The target, from the PTS system fructose-specific EIIABC component of Spirochaetota: MVLGSIFSPSLIKVDLESEDKNEVFEELVEVFVANNPHVSRLDLLDAIRAREDKQSTGIMRGIAIPHGQLDSISGVKGVIGISRNGIEYDSLDGEPVHLVFMLFSSCSSCSFHLGVLHRVATLLKDPAFFPSMLEQRSSEGVYSTICKYEDVLLSAFV

The starting design, a 78-residue minibinder: SRDEMRKAAEKVLEVLEKEDGDDPKIRKVIDLLKELIEKIKEGDEEKVKKLIDEIIKKFEEIGSFKLQNLYFLVVLFQ

The two are predicted to dock like this:
């Protein structure tokens, strides 16, 4: 499993307290740094904000994919956040964001990073996935939901 | 829906042309995206599906972090 390896329960924040884009970047980077203490908090925020300034990473239907490129990251790493109330994110469709997949990768991991995005988008094509993620009340519940849906996807290709 | 896809694609296109229109690799993606938007407006679902697959293939050849919003969008609506 790719997503199940990237997003362990400690990298999932179920009750985001943030109300806007800048707050959620800080809140999720804190979760990330707690799990990746060698990586600079400021470098992570700088990378995310530099990408976000070009165009909002709030895509549609309550989904955001903030991302940053750092050479202090090996492979692809990430953190998930869930907000039931919604975050003012300036999304492309003008709607609040509820589910955030924040990703960091090195320059040499672009193919892997695109593969992770492909997997996330593919899971979201199932209309049950988004509601199932939002109904979880624990990071372990969110993790189990990701693993369940990813396992179904992988079984379809075997 | 194709209408949702078109609206988001138009916003992505606007920024890509402004920020990256001079990059020849990205220019090809911009041209494909313009054609995709046109075929969605025409209701030509067969051509829309072909263009989505072509855009995904082009992204994988380019491998650019600049195109991640668009990549996510087209995979989501594949």
């Amino acid at each position: 499993m790719v997503l199940g390896s990237i997003f362990s329960p400690s990298l999932i924040k179920v009750d985001l307290e943030s109300e806007d884009k800048n707050e959620v970047f800080e809140e999720l980077v804190e979760v990330f740094v707690a799990n990746n203490p060698h990586v600079s908090r400021l470098d992570l925020l700088d990378a995310i904000r530099a990408r976000e300034d070009k165009q909002s990473t709030g895509i549609m239907r309550g989904i955001a994919i903030p991302h940053g490129q750092l050479d202090s990251i090996s492979g692809v790493k990430g953190v998930i956040g869930i907000s039931r109330n919604g975050i003012e994110y300036d999304s492309l469709d003008g709607e609040p964001v509820h589910l955030v997949f924040m990703l960091f990768s090195s320059c040499s991991s672009c193919s892997f990073h695109l593969g992770v995005l492909h997997r996330v988008a593919t899971l979201l094509k199932d209309p049950a996935f988004f509601p199932s993620m939002l109904e979880q009340r624990s990071s372990e519940g969110v993790y189990s939901t990701i693993c369940k849906y990813e396992d179904v996807l992988l079984s379809a290709f075997v | 829906s194709r209408d949702e896809m078109r609206k988001a694609a138009e916003k992505v296109l606007e920024v890509l042309e402004k920020e990256d229109g001079d990059d020849p690799k990205i220019r090809k993606v911009i041209d494909l995206l313009k054609e995709l938007i046109e075929k969605i407006k025409e209701g030509d679902e067969e051509k829309v599906k072909k263009l989505i697959d072509e855009i995904i293939k082009k992204f994988e050849e380019i491998g650019s972090f600049k195109l991640q919003n668009l990549y996510f969008l087209v995979v989501l609506f594949q």

The site centred on a hydrophobic patch formed by target Ile59, Met60, Ile63 and Ile65 and the helical face running from Leu114 to Leu124, bordered by polar residues such as Gln55, Arg61 and Lys125. The binder laid its fourth helix across this patch, while its first helix met the target loops bearing Gln55, Arg61 and Leu92.

Every structure and binding outcome described here was computed rather than measured. Each variant carried two substitutions in the binder and was compared with the baseline, the best design up to that point.

## Variant 1

With Asn69Leu + Phe72Trp, the binder was predicted to bind far less strongly than the starting design. Both positions lay in helix 4. Leu69 exchanged a hydrogen bond to the backbone of target Ser56 for wider packing, while Trp72 reached target Leu124 but left Ile59 and Val120. Either the lost bond or the larger ring could have been responsible.

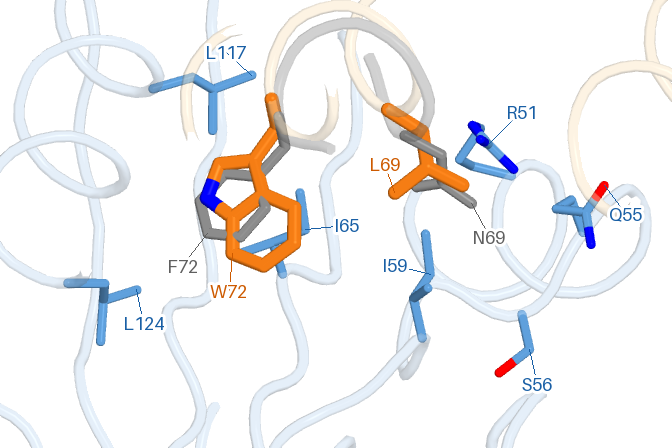
Asn69Leu + Phe72Trp near target Ser56, Ile59 and Leu124, with old side chains gray, new ones orange and target residues blue. Here and below, any dashes link polar atoms that lie close in one sampled model; the text follows the consensus of the predictions, so the two can differ.

## Variant 2

Modelled binding was severely impaired in the Phe72Val + Gln78Tyr variant. Valine still touched target Ile59, Ile65 and Leu117 but fell short of Ile63, Val120 and Ala121. The binder's terminal residue 78 was peripheral before and after, so an underfilled hydrophobic patch seemed the likelier cause.

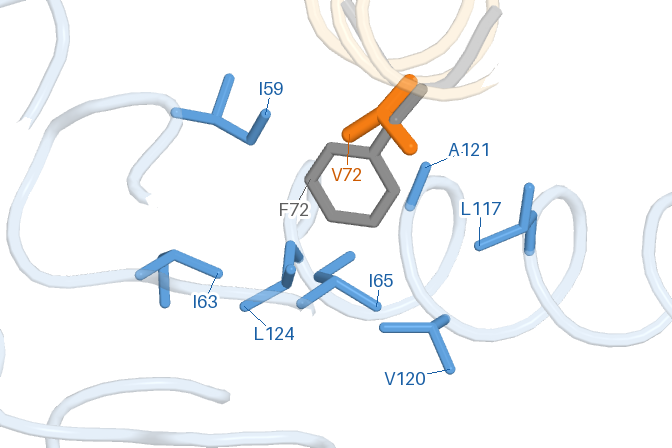
Phe72Val among target Ile59, Ile63, Ile65, Leu117, Val120 and Ala121.

## Variant 3

Set against the baseline, Phe65Asn + Phe72Trp was predicted to bind more weakly. In the loop before helix 4, Asn65 hydrogen-bonded to target Gln69 but gave up the ring's packing against Cys107 and Cys110. Trp72 gained target Met60 and Leu124 at the expense of Leu117, Val120 and Ala121, suggesting that an indole could not sit as the phenyl ring had.

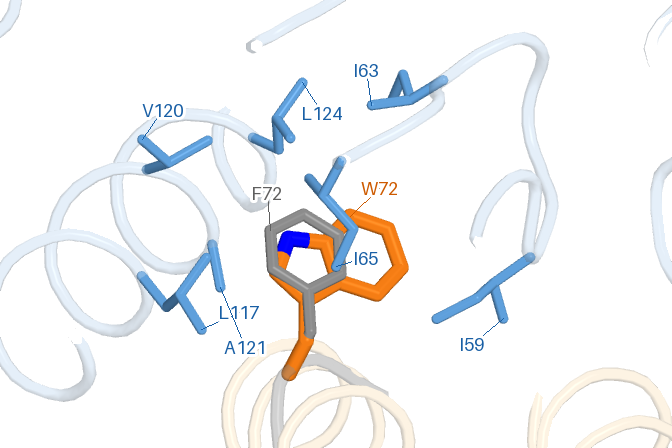
Phe72Trp beside target Leu117, Val120, Ala121 and Leu124.

## Variant 4

Asn69Arg + Tyr71Leu ranked about level with the baseline for predicted binding and was not kept. Arg69 preserved the hydrogen bond to the backbone of target Ser56 and also reached the backbones of Arg51 and Gln55, as suits a long, flexible donor. Leu71 held target Leu114 but lost His118. A gain may have offset a loss, or both changes may have been neutral.

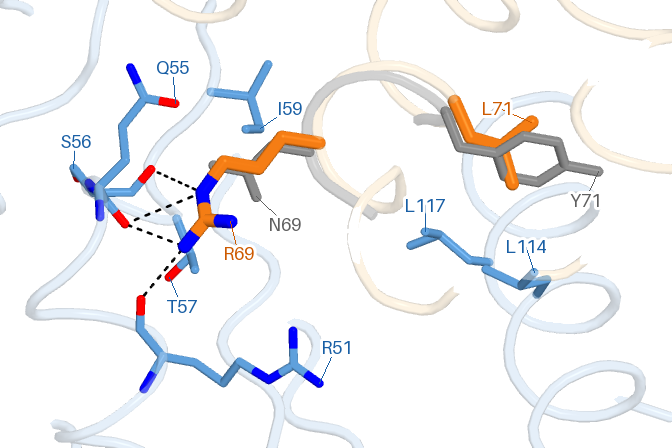
Asn69Arg + Tyr71Leu with target Arg51, Gln55, Ser56 and Leu114.

## Variant 5

When the binder took on Lys11Leu + Asn69His, its expected engagement fell sharply. In helix 1, Lys11 had hydrogen-bonded to target Gln55 and Leu92, whereas leucine only packed against Met60. His69 found new partners in target Arg51 and Gln55 but released Ser56 and Ile59, and the new bonds apparently did not cover the combined losses.

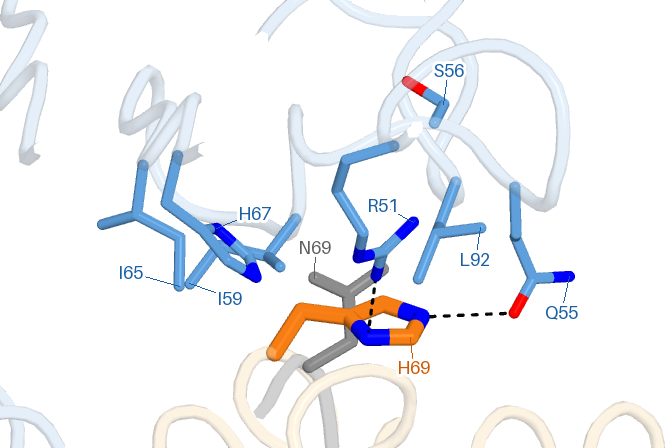
Asn69His near target Arg51, Gln55, Ser56 and Ile65.

## Variant 6

Edited to carry Phe65Tyr + Gln78Asn, the binder was predicted to bind less strongly. Tyr65 retained target Gln69 but lost Cys107, Cys110 and His113, perhaps because the added hydroxyl was hard to accommodate there. At the binder's terminus, Asn78 made a backbone hydrogen bond to target Lys125.

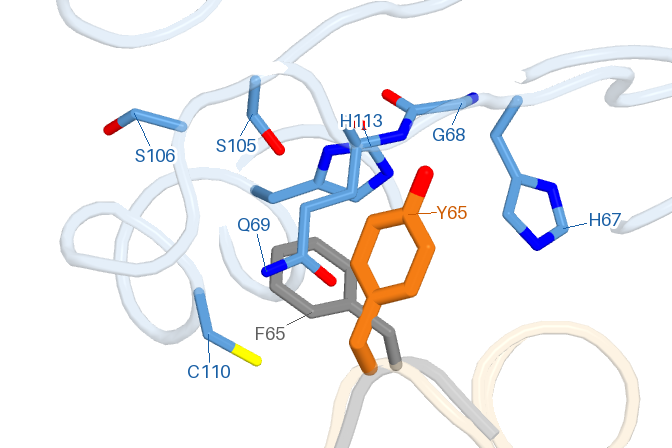
Phe65Tyr beside target Gln69, Cys110 and His113.

## Variant 7

Computed binding was impaired in the Ser1Lys + Phe77Trp variant. At the end of helix 4, Phe77 had rested on target Met60 and Arg61, whereas tryptophan only grazed Met60. Binder Lys1 found no stable partner, and binder Glu4 lost its salt bridge to target Arg61. The bulkier ring or the added positive charge may have unsettled that arginine.

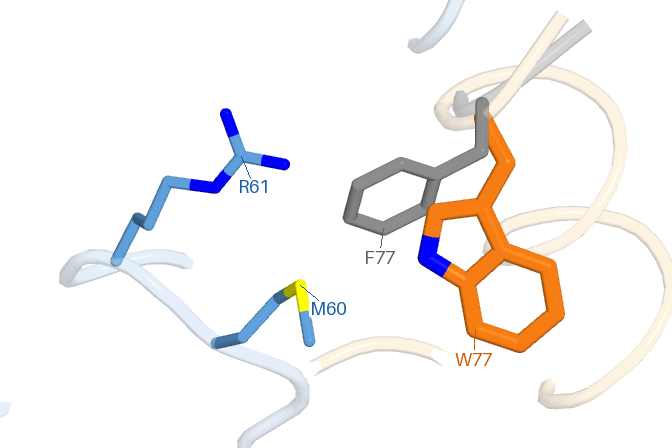
Phe77Trp next to target Met60 and Arg61.

## Variant 8

Compared with the baseline, Ser1Thr + Lys11Met was modelled as a much weaker binder. Binder residue 1 stayed marginal. Met11 kept the backbone hydrogen bond to target Gln55 and the packing against Leu92 but, lacking an amine, lost the bond to the Leu92 backbone. That pointed to the tip of the lysine as important, although the substitution was not tested alone.

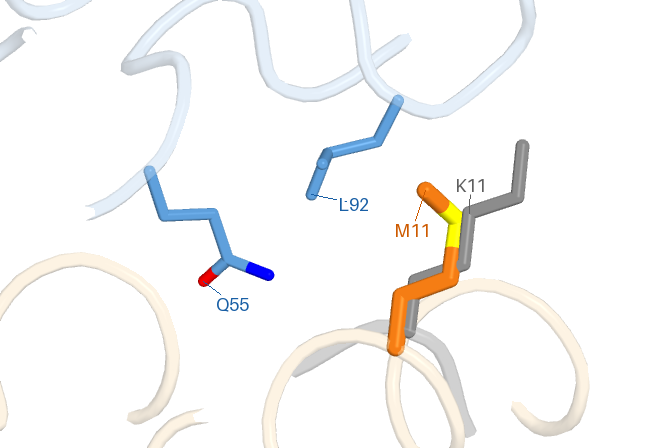
Lys11Met with target Gln55 and Leu92.

## Variant 9

Ala8Tyr + Lys11Asn ranked below the baseline for predicted binding. Tyr8 extended from helix 1 onto target Ile59, Met60 and Leu92, where alanine had made little contact. The short Asn11 hydrogen-bonded to target Gln55 but no longer reached Leu92, and binder Phe65 shifted off target Cys107 and Cys110. The tyrosine's packing may have cushioned these losses.

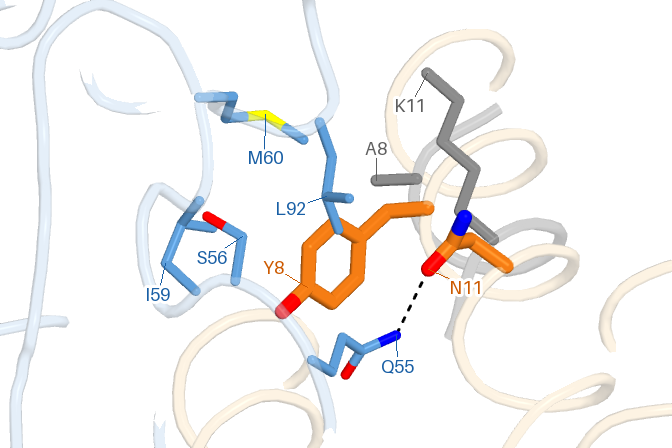
Ala8Tyr + Lys11Asn near target Gln55, Ile59, Met60 and Leu92.

## Variant 10

With Asn69Leu + Phe72Glu, engagement was expected to be greatly impaired. The binder could not be placed reliably, so there were no new contacts to interpret. On chemical grounds, burying a carboxylate in the hydrophobic patch would be costly, and a leucine side chain could not hydrogen-bond to target Ser56.

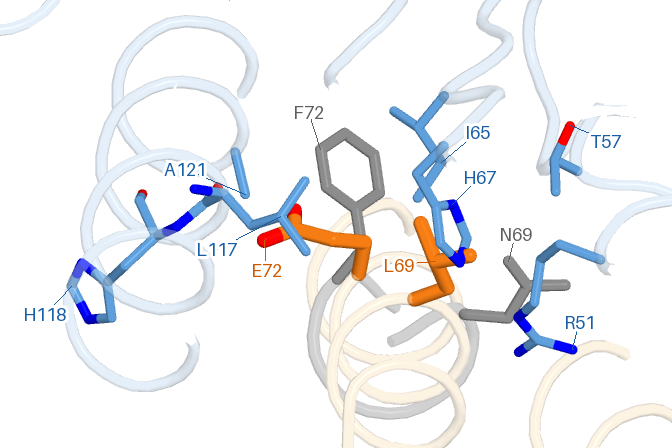
Asn69Leu + Phe72Glu superimposed on the baseline pose, near target Arg51, Ile65, Leu117 and Ala121.

## Variant 11

Given Val75Ile + Leu76Ile, the binder was predicted to bind about as strongly as before, and the baseline stood. Late in helix 4, Ile75 kept valine's contacts with target His118 and Ala121. Ile76 moved from target Met60 and Leu124 to Ala121, while binder Gln78 gained a hydrogen bond to target Lys125. These conservative aliphatic exchanges seemed to be tolerated together.

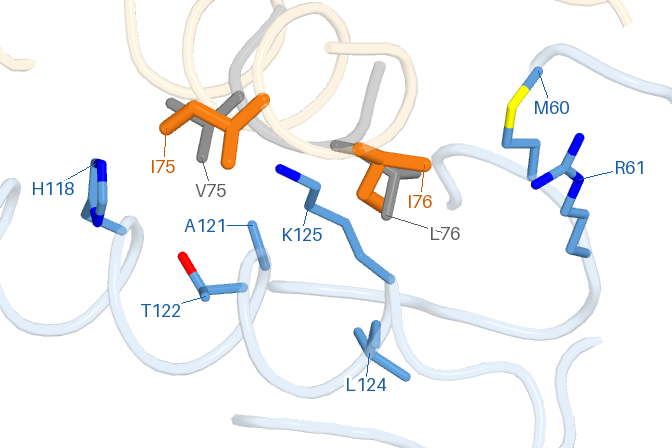
Val75Ile + Leu76Ile with target Met60, His118, Ala121 and Leu124.

## Variant 12

Predicted binding was badly impaired in the Tyr71Glu + Gln78Lys variant. Glu71 kept target Leu114 and lost His118, and Lys78 made a backbone hydrogen bond to target Lys125. Binder Leu71 had lost the same contact in variant 4 without a net penalty, so contacts alone did not explain this. Partial burial of the acid, or repulsion between the lysines, may have contributed.

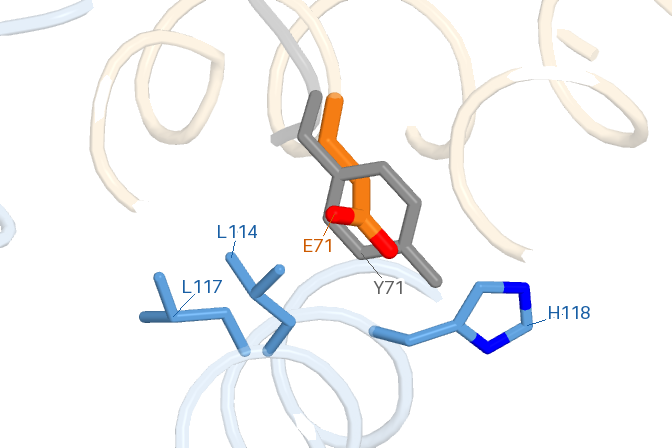
Tyr71Glu beside target Leu114, Leu117 and His118.

## Variant 13

Against the baseline, still the starting design, Val12Ile + Leu76Trp was predicted to bind more tightly, and both substitutions were carried forward. Trp76 kept leucine's contacts with target Met60 and Leu124, spread onto Ile59, Arg61, Ile63 and Lys125, and hydrogen-bonded to the Leu124 backbone. In helix 1, Ile12 packed against target Leu92, which valine had only brushed. The broad indole, bridging the target's loop and helix, plausibly contributed more, but the effects were not separated.

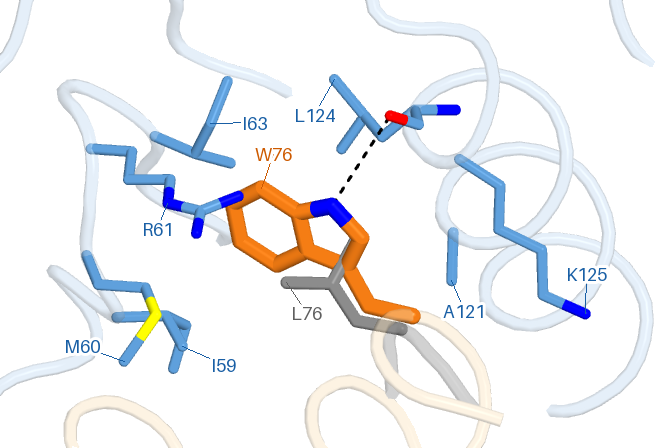
Leu76Trp among target Met60, Arg61, Ile63, Leu124 and Lys125.

## Variant 14

Phe65Ile + Gln78Gly ranked roughly equal to the new baseline for modelled binding and was not adopted. Binder Ile65 kept target Gln69, Cys110 and His113 and traded Cys107 for Leu114, while Gly78 gave up the hydrogen bond to target Lys125. This suggested that binder position 65 needed hydrophobic packing more than aromaticity, and that the terminal bond was dispensable.

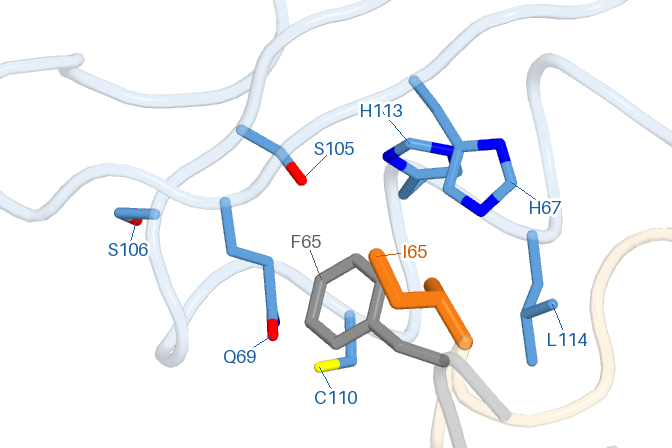
Phe65Ile near target Gln69, Cys110, His113 and Leu114.

## Variant 15

Once the binder took on Lys11Ile + Trp76Leu, its predicted engagement dropped steeply. Ile11 lay against target Met60 and Leu92 but made none of lysine's hydrogen bonds. Returning to leucine shrank the footprint of binder residue 76 to target Leu124, and binder Ile12 came away from target Leu92. Both helices appeared to have lost purchase.

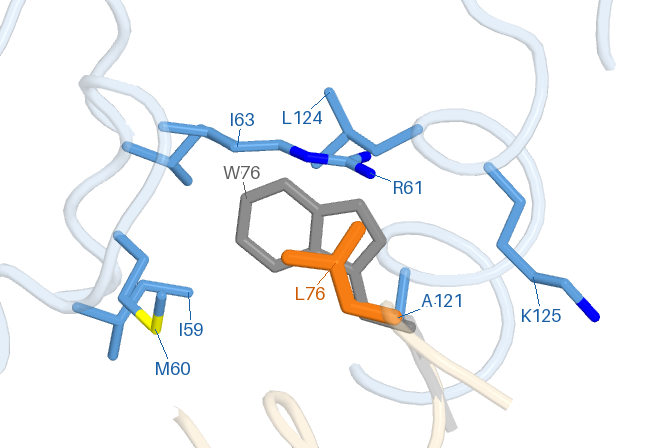
Trp76Leu with target Met60, Arg61, Ile63 and Leu124.

## Variant 16

With Phe59Ile + Val75Met, the binder was predicted to bind more strongly, and this variant became the baseline. Met75 kept the packing against target His118 and Ala121 and added a backbone hydrogen bond to Lys125. Binder residue 59, in helix 3, only skimmed target Leu114 in either form. Binder Gln68 gained packing and a hydrogen bond with target Ile65, although binder Trp76 lost its contact with target Ile59 and its bond to Leu124. Helix 4 may have seated better, but the contacts gave no clear explanation.

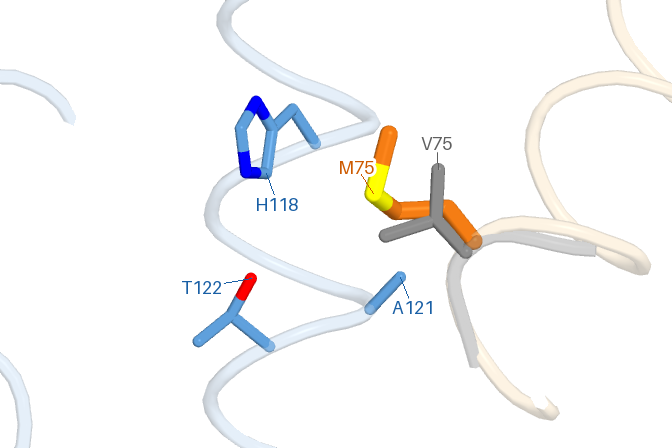
Val75Met beside target His118, Ala121 and Thr122.

## Variant 17

Computed binding was severely impaired in the Ile12Ser + Phe72Lys variant. Lys72 hydrogen-bonded to target His67 and the Ile65 backbone but abandoned Ile63, Val120, Ala121 and Leu124. Ser12 swapped packing against target Leu92 for a bond to Gln55, while binder Lys11 lost its hydrogen bonds and binder Glu4 its salt bridge. The new polar contacts probably could not pay for a charge in the hydrophobic patch.

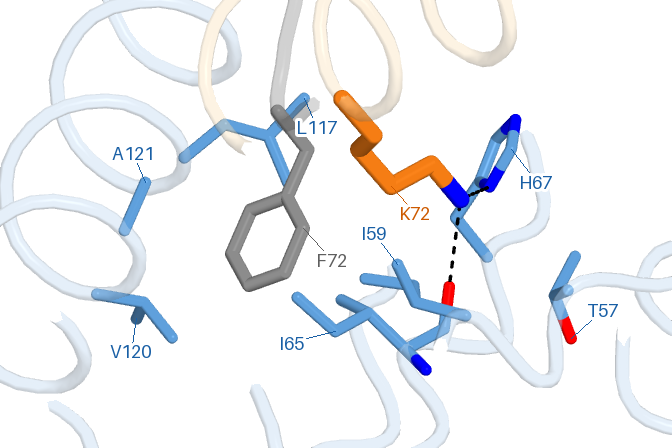
Phe72Lys among target Ile59, Ile65, His67 and Leu117.

## The best design and what the target favored

Variant 16 was the best of the series. It carried Val12Ile + Phe59Ile + Val75Met + Leu76Trp and ranked far above the starting design for predicted binding.

Its sequence: SRDEMRKAAEKILEVLEKEDGDDPKIRKVIDLLKELIEKIKEGDEEKVKKLIDEIIKKIEEIGSFKLQNLYFLVMWFQ

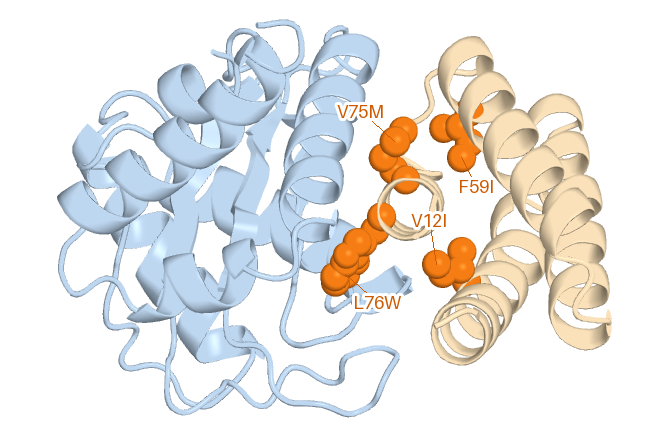
The final complex, with the target pale blue, the binder pale orange and side chains that differ from the start as orange spheres.

The predictions favored a hydrophobic face on binder helix 4, with phenylalanine at 72 filling the central patch. Every variant with a smaller, larger or charged residue there fared worse. Beside it they favored tryptophan at 76 and methionine at 75, although each arrived with a partner substitution. Binder positions 65 and 71 accepted phenylalanine or isoleucine and tyrosine or leucine, respectively, and phenylalanine at 77 covered target Met60 and Arg61.

Around that core, the predictions favored polar anchors on the binder: lysine at 11 reaching the backbone of target Leu92, with isoleucine at 12 packed alongside, and a donor such as asparagine or arginine at 69 reaching the backbone of target Ser56. Binder Glu4 and Gln68 also made polar contacts but were never varied. With the caveat that substitutions always came in pairs, the predictions argued against replacing binder Lys11 or Phe72, and against asparagine or tyrosine at 65, leucine or histidine at 69, glutamate at 71 and tryptophan at 77.